# Fitting a minibinder to a DUF1330 protein

The binder covers a helix and the neighbouring strands and loop of its target, a DUF1330 domain-containing protein from Actinomycetes. Alanines and larger nonpolar side chains make up much of this surface, alongside charged glutamates and arginines.

Target sequence: MSAYMVIDIHPTDAEAMAEYAAGALPILERFGGRVVAFDPRPVPLEGEWSPTQVIIVEFADKDAVRAYLDSSDYRPWKAIRQSASLGRSVAVDGVPA

The starting design is an 82-residue minibinder that meets the target with helices 1 and 3: DDDDDANDLFAIFFALQLKINQASDRESLEKVAKEVDRFVEYVVEYFEEYPKKDPDGEEIARLFLRMVVILVSALGKRLKNQ

Predicted starting complex, target first:
């Protein structure tokens, strides 16, 4: 059973975000993350939610999400992302197969 | 609009970055290299069209050039290791 990290992010410094993506993706992959969706123009459907970009990343479980996010390898990239964007994220369990 | 153009190009950039990272062999990397070449061609066309008309166009063009540098560097590292 997989877990999914759902990321709602609004870049405020595009150059820093490009650097972040390049640096963070290999680390995410070492922790078993796989990007399954990336949409810079999500379509609002209902409610008061109009995100700029949405990314969905599959991991083995929520513990793997936490291990990635709390890793020492990711920490300097986390600081860059936080200074270069506004966002929020959650991790959810997938439906058992 | 220029904001839509930047979002479109970031989407292409991110997709190419994923392909470079996930390619499993040299053949796959060489296919991605051709896609990166197409991205470079698009950036060159953007430079010729947008900076002349729009002050914000220069900032977007610099972003695109930085994206090209990032992709070429990542691709080169992967190809050396294949």
């Amino acid at each position: 059973m997989s877990a999914y990290m759902v990321i709602d992010i609004h870049p405020t410094d595009a150059e820093a975000m490009a650097e972040y993506a390049a640096g963070a993706l290999p680390i995410l992959e070492r922790f078993g993350g796989r990007v399954v969706a990336f949409d810079p123009r999500p379509v609002p459907l209902e409610g008061e939610w109009s995100p700029t970009q949405v990314i969905i990343v599959e991991f083995a479980d929520k513990d793997a999400v936490r291990a990635y996010l709390d890793s020492s390898d990711y920490r300097p990239w986390k600081a860059i992302r936080q200074s270069a964007s506004l966002g929020r994220s959650v991790a959810v369990d997938g439906v058992p197969a | 609009d220029d904001d839509d153009d930047a979002n479109d190009l970031f989407a292409i950039f991110f997709a190419l970055q994923l392909k470079i990272n996930q390619a499993s062999d040299r053949e796959s990397l060489e296919k991605v290299a051709k896609e990166v070449d197409r991205f470079v061609e698009y950036v060159v066309e953007y430079f010729e069209e947008y900076p002349k008309k729009d002050p914000d166009g220069e900032e977007i063009a610099r972003l695109f050039l930085r994206m090209v540098v990032i992709l070429v560097s990542a691709l080169g590292k992967r190809l050396k290791n294949q």

Every structure and effect described here is computed by a predictive model rather than measured. Each variant makes substitutions in the running best, initially this starting binder.

## 1. D4Y

Q: Binder Asp4, on helix 1, only grazes target Arg41. Is D4Y a predicted improvement over the running best?

A: No, it's a step backward. Tyr4 finds no steady partner, and binder Ile70 loses contact with target Ala18. The local contacts do little to explain the decline.

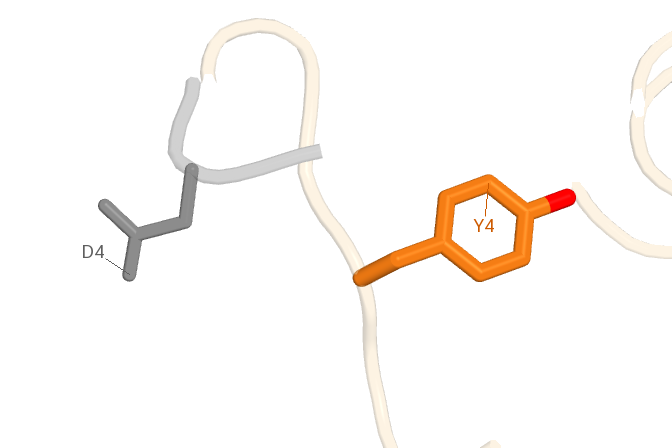
D4Y, with the old binder laid onto the new pose, shows the old side chain in gray and the new in orange; target residues, otherwise blue, are too distant to draw. Dashes in these pictures mark polar contacts in a single prediction; some don't hold up in repeat predictions, and the text doesn't count them.

## 2. F14S

Q: Binder Phe14, on helix 1, rests against target Ala21, Leu25 and Phe38. Judge F14S: does predicted binding drop?

A: Yes, it drops sharply, and the binder cannot be placed with confidence. A small, polar serine probably leaves bare the nonpolar patch that the ring covers.

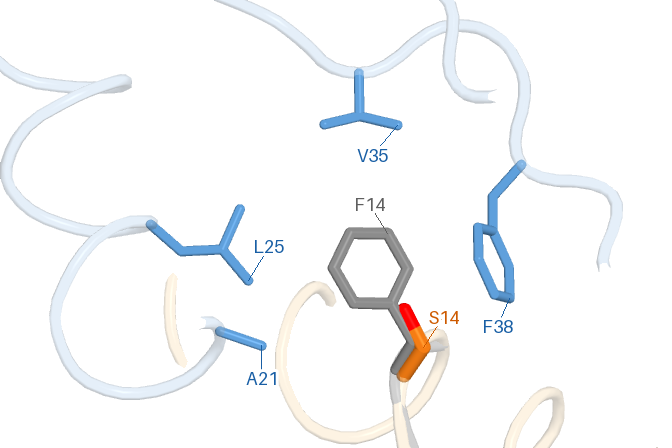
F14S is laid onto the earlier pose beside target Ala21, Leu25, Val35 and Phe38.

## 3. I70S

Q: On helix 3, binder Ile70 lies against target Ala18 and Glu19. Might I70S be expected to bind more poorly?

A: Yes, poorer binding is expected, and the pose becomes uncertain. Isoleucine can cover an alanine methyl and the carbon stem of a glutamate, which serine is probably too short and polar to do.

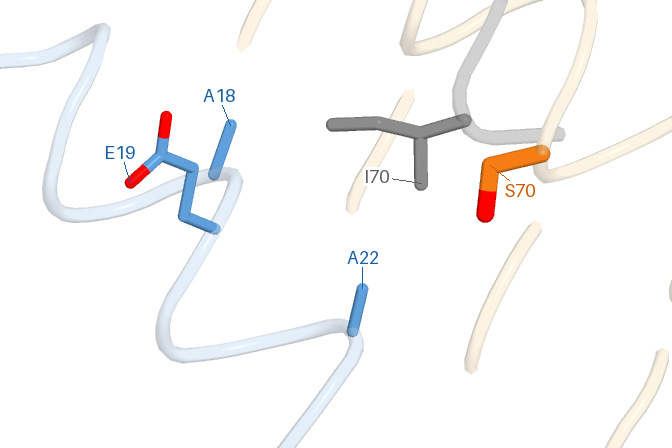
I70S is shown with target Ala18, Glu19 and Ala22.

## 4. M67E

Q: Binder Met67, also on helix 3, touches target Ala18. Quick check on M67E: gain, loss, or wash?

A: A large predicted loss, with no dependable pose. The likely cost is burying a charge against alanine, perhaps compounded by repulsion from target Glu15 and Glu19.

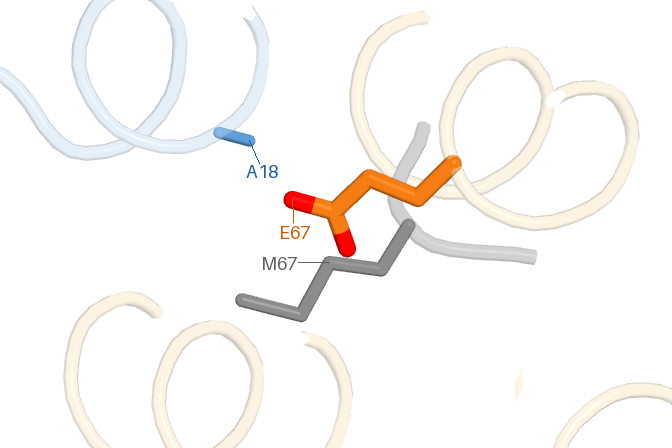
M67E is shown beside target Ala18.

## 5. A11I

Q: Binder Ala11, on helix 1, nestles against target Phe38 and Pro40. Does A11I improve on the running best?

A: No, the prediction is a step backward, and the binder's placement is unclear. There may be room for a methyl group here but too little for a branched side chain, even a nonpolar one.

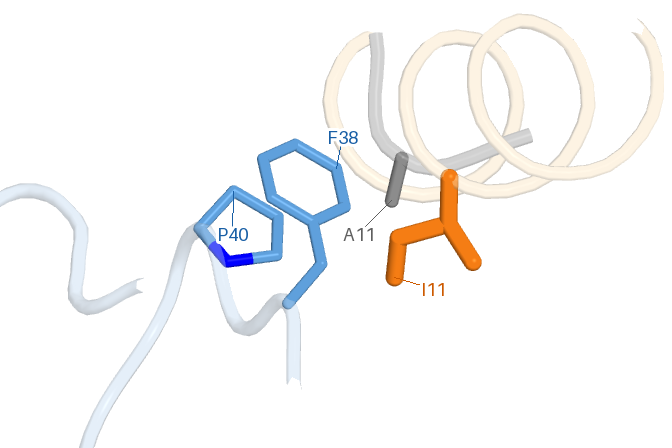
A11I appears with target Phe38 and Pro40.

## 6. F14M

Q: Return to binder Phe14, against target Ala21, Leu25 and Phe38. Does predicted binding drop with F14M?

A: Yes, it drops, though less than with serine. No reliable pose emerges. Methionine keeps the nonpolar character, so the result suggests that the ring's breadth and rigidity matter too.

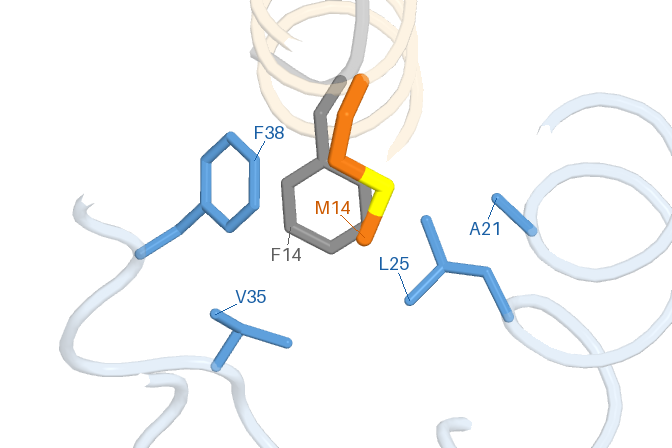
F14M appears with target Ala21, Leu25, Val35 and Phe38.

## 7. A11D, F14Y and Q22K

Q: Along helix 1, binder Ala11 meets target Phe38 and Pro40, binder Phe14 meets target Ala21, Leu25 and Phe38, and binder Gln22 brushes target Glu29. Might A11D, F14Y and Q22K together weaken binding?

A: Yes, much poorer binding is expected, with no trustworthy pose. Aspartate's charge and tyrosine's hydroxyl may both be costly against nonpolar surface, but this variant cannot separate the three substitutions.

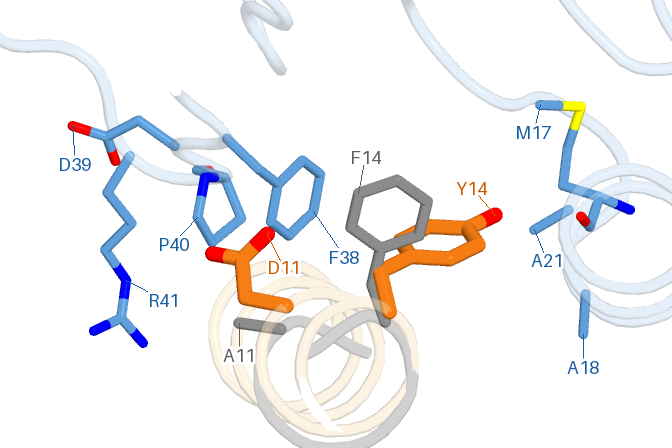
F14Y and A11D are laid onto the earlier pose near target residues including Ala21, Phe38, Asp39 and Pro40.

## 8. D4Q

Q: Binder Asp4 lies just within reach of target Arg41. Is D4Q a gain, a loss, or a wash?

A: A predicted wash, so the starting design remains the running best. Gln4 leans on target Arg41 without evident benefit. The negative charge seems dispensable here, so its removal is unlikely to explain the tyrosine result.

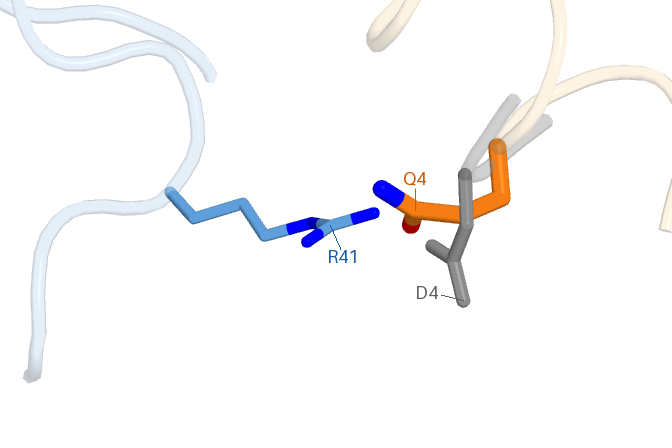
D4Q is shown beside target Arg41.

## 9. F14Q

Q: Consider again the binder's Phe14 ring, on target Ala21, Leu25 and Phe38. Is F14Q an improvement?

A: No, it's predicted to be a long step backward, and the pose is unresolved. Glutamine is close to methionine in size yet fares worse, suggesting that polarity adds to the cost of losing the ring.

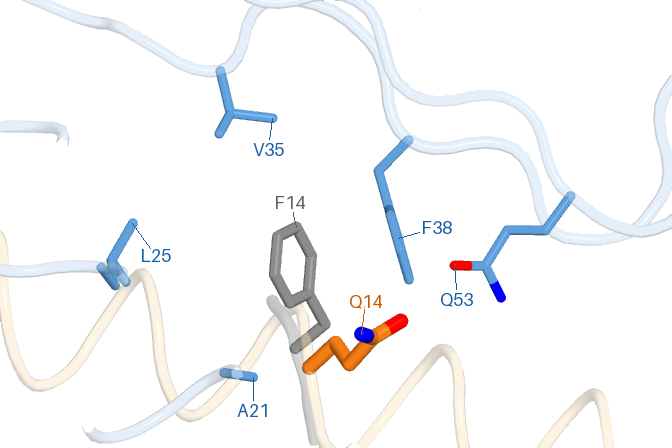
F14Q is drawn with target Ala21, Leu25, Val35, Phe38 and Gln53.

## 10. Q17L

Q: Binder Gln17, on helix 1, lies over target Ala22 and Leu25. Judge Q17L: does predicted binding drop?

A: No, it climbs, and this variant becomes the running best. Leu17 keeps those partners and adds target Ala21, although binder Phe10 loses target Gln53 and binder Ala11 loses target Phe38. A hydrocarbon probably suits this nonpolar stretch of helix better than an amide, which must shed water to lie there.

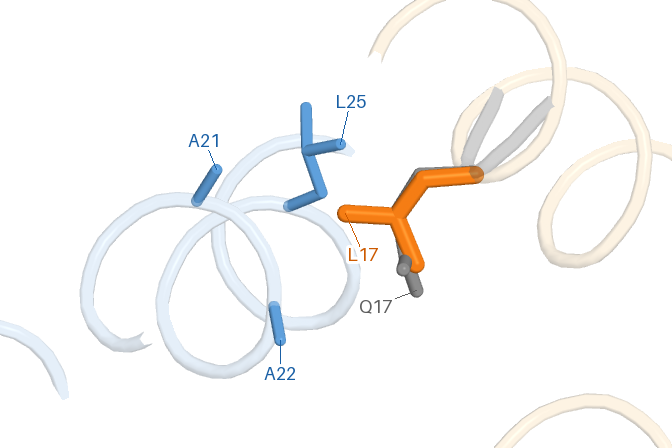
Q17L is drawn with target Ala21, Ala22 and Leu25.

## 11. F13I

Q: Binder Phe13, on helix 1, presses against target Ala18. Might F13I be expected to bind more poorly?

A: No; it is predicted to bind better, and F13I joins Q17L in the running best. Ile13 only skims target Ala18, and the pose shifts. Binder Phe10 gains target Pro11, Met17 and Gln53 while leaving Phe38. Binder Leu17 loses target Leu25, and a backbone hydrogen bond between binder Asp4 and target Arg41 disappears. The smaller side chain may help indirectly, by letting its neighbours settle differently.

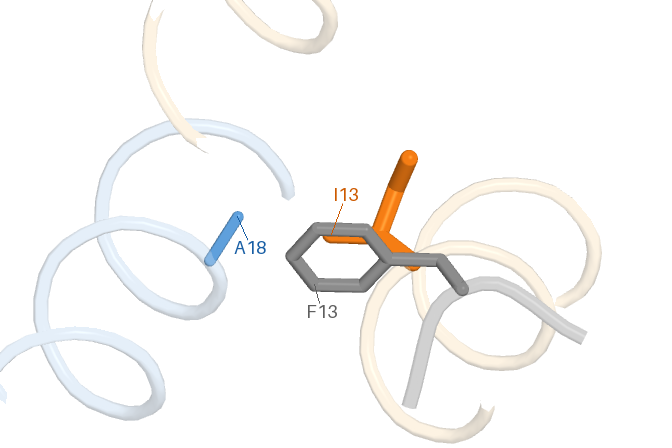
F13I is shown beside target Ala18.

## 12. F10L, L18I and Q22N

Q: On helix 1, binder Phe10 contacts target Pro11, Met17, Ala18 and Gln53. Binder Leu18 contacts target Leu25 and Val35, and binder Gln22 now grazes that valine. Are F10L, L18I and Q22N together a gain, a loss, or a wash?

A: A predicted gain, and all three enter the running best. Binder Leu10 trades target Gln53 for Ala14, binder Ile18 trades target Leu25 for Phe38, and binder Asn22 hydrogen-bonds to the backbone of target Val35.

Nearby, binder Phe14 exchanges target Leu25 for Met17 and Gln53, and binder Ala15 reaches target Phe38. Binder Asn21 and Met67 lose target Pro26 and Ala18, respectively. Helix 1 may fit the strands better, though this variant alone credits no single substitution.

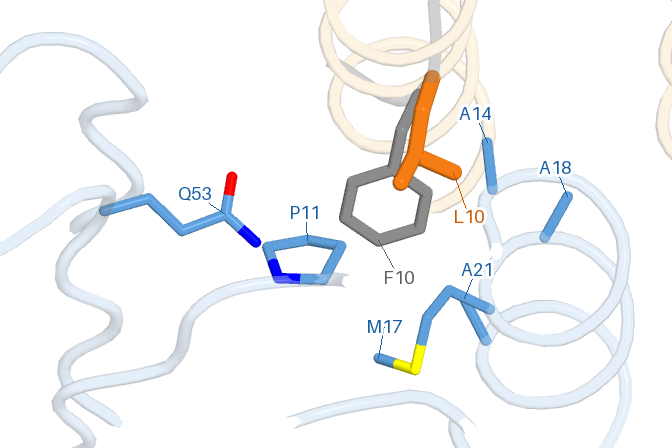
F10L appears with target Pro11, Ala14, Met17, Ala18, Ala21 and Gln53.

## 13. L10F, F14Q and E59R

Q: Binder Leu10 covers target Pro11, Ala14, Met17 and Ala18, while binder Phe14 covers target Met17, Ala21, Phe38 and Gln53. Binder Glu59, on helix 3, has no steady target partner. Do L10F, F14Q and E59R improve on the running best?

A: No, they are a large step backward in the prediction. Phe10 keeps leucine's partners, and Arg59 finds none. Gln14 touches target Phe38 and hydrogen-bonds to target Gln53, but gives up target Met17 and Ala21. Binder Ile18 gains target Leu25, and binder Met67 regains target Ala18. F14Q is the leading suspect, given its earlier result alone: a hydrogen bond may not repay the lost nonpolar packing.

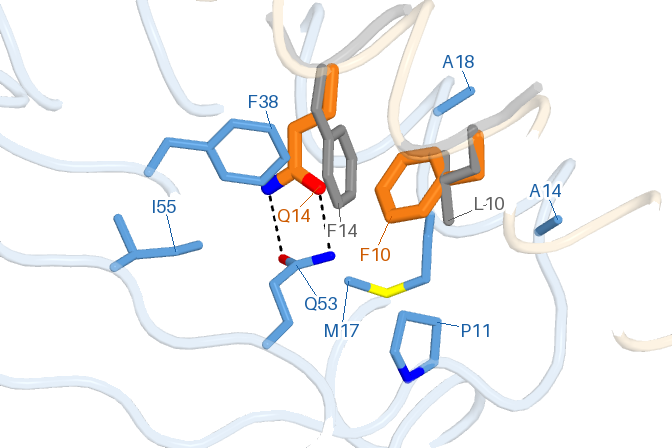
L10F and F14Q appear with target residues including Pro11, Met17, Phe38 and Gln53.

## 14. L63M

Q: Binder Leu63, on helix 3, rests on target Glu15. Judge L63M: does predicted binding drop?

A: No, it holds steady, and the running best keeps leucine. Met63 touches the same glutamate, whose carbon stem is probably served about equally by either side chain.

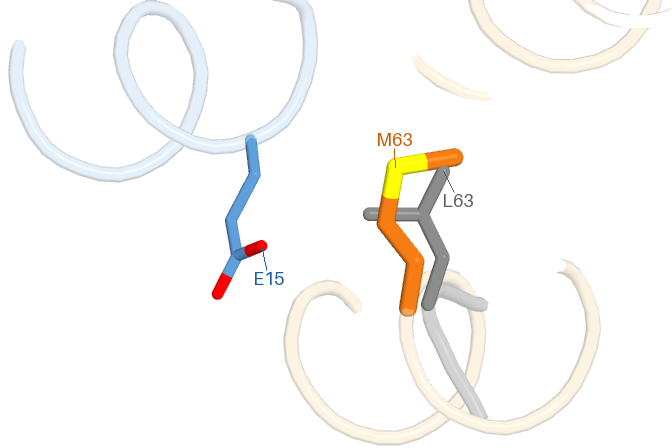
L63M is shown beside target Glu15.

## 15. L10F

Q: Binder Leu10 sits among target Pro11, Ala14, Met17 and Ala18. Might L10F alone be expected to weaken binding?

A: Yes, poorer binding is expected. Phe10 keeps those partners and adds target Gln53, while binder Phe14 leaves target Met17 and Gln53 for Leu25 and Ile55. Binder Ala11 gains target Phe38, and binder Met67 loses target Glu15. The extra ring may crowd binder Phe14 out of place. This isolated reversal favors leucine in the present background.

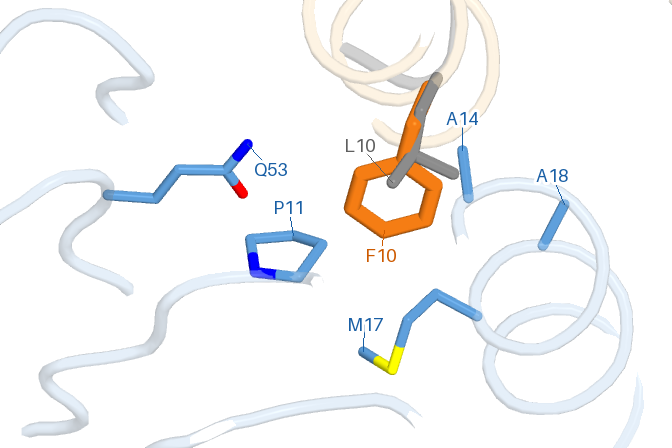
L10F is drawn with target Pro11, Ala14, Met17, Ala18 and Gln53.

## 16. E48K

Q: Binder Glu48, on helix 2, makes no lasting contact with the target. Quick check on E48K: gain, loss, or wash?

A: A predicted loss. Lys48 has no steady target contact either, and binder Met67 loses target Glu15. The contacts offer no direct explanation, though reversing a charge might affect the binder's own fold.

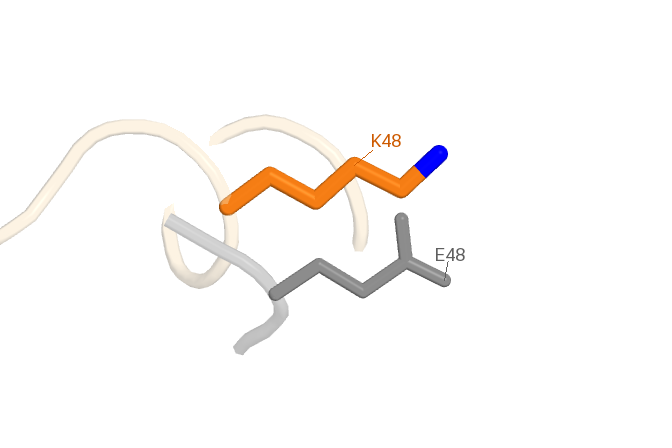
E48K is shown with no target residue near enough to draw.

## 17. N7D, N21F and Y50N

Q: On helix 1, binder Asn7 brushes target Pro11 and Ala14, while binder Asn21 lies against target Leu25 and hydrogen-bonds to its backbone. Binder Tyr50, in a loop, has no steady target contact. Are N7D, N21F and Y50N an improvement?

A: No, they are a predicted step backward. Phe21 contacts target Leu25 and Pro26 but cannot make the hydrogen bond, and neither Asp7 nor Asn50 engages the target steadily. Binder Arg66 gains a salt bridge to target Glu19, and binder Met67 reaches target Ala18. The lost hydrogen bond is a plausible cause, but any of the substitutions could contribute.

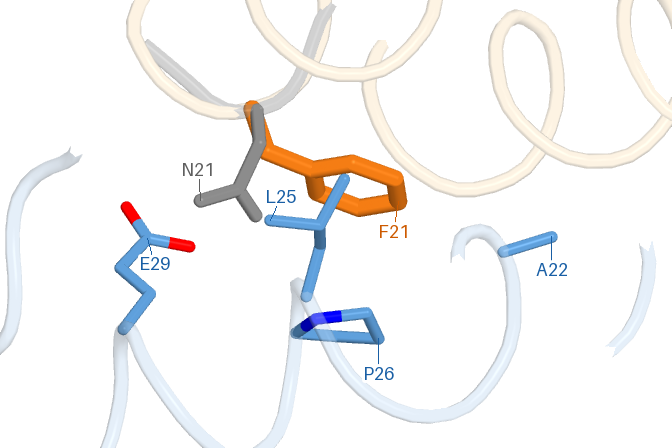
N21F appears with target Ala22, Leu25, Pro26 and Glu29.

## The design and its target

The overall best is variant 12, which carries F10L, F13I, Q17L, L18I and Q22N. Its interface is confidently modelled, and it is predicted to bind far better than the start.

Final sequence: DDDDDANDLLAIIFALLIKINNASDRESLEKVAKEVDRFVEYVVEYFEEYPKKDPDGEEIARLFLRMVVILVSALGKRLKNQ

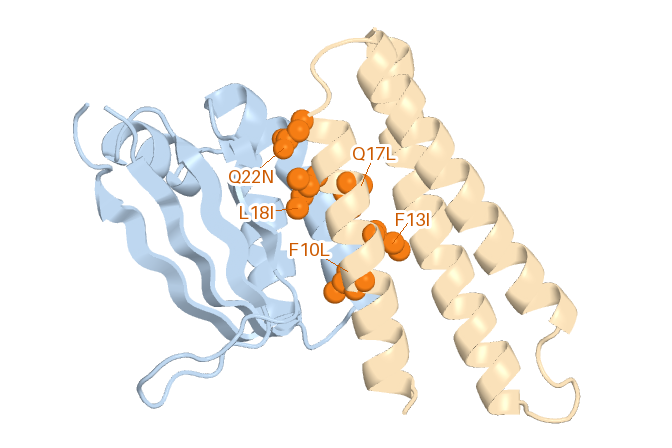
The whole final complex shows the target in pale blue and the binder in pale orange, with side chains that differ from the start as orange spheres.

The predictions favor a nonpolar face on helix 1, built around binder Phe14 against target Met17, Ala21, Phe38 and Gln53. Around that ring they favor leucine at binder positions 10 and 17, on the target's alanine-rich helix, isoleucine over phenylalanine at 13, and a small alanine at 11, beside target Pro40. Binder Ile18 covers target Val35 and Phe38, while binder Asn21 and Asn22 hydrogen-bond to the target backbone, though none of these three is tested alone.

On helix 3, the predictions favor nonpolar side chains at binder positions 67 and 70, and accept leucine or methionine at 63. Modelled salt bridges, whose individual worth is untested, join binder Asp8, Arg66 and Arg78 to target Arg41, Glu15 and Glu29, respectively.

The substitutions to avoid, on these predictions, are those that replace the binder's ring at 14, add bulk at 10 or 11, or put polar or charged groups into the nonpolar contacts at 67 and 70.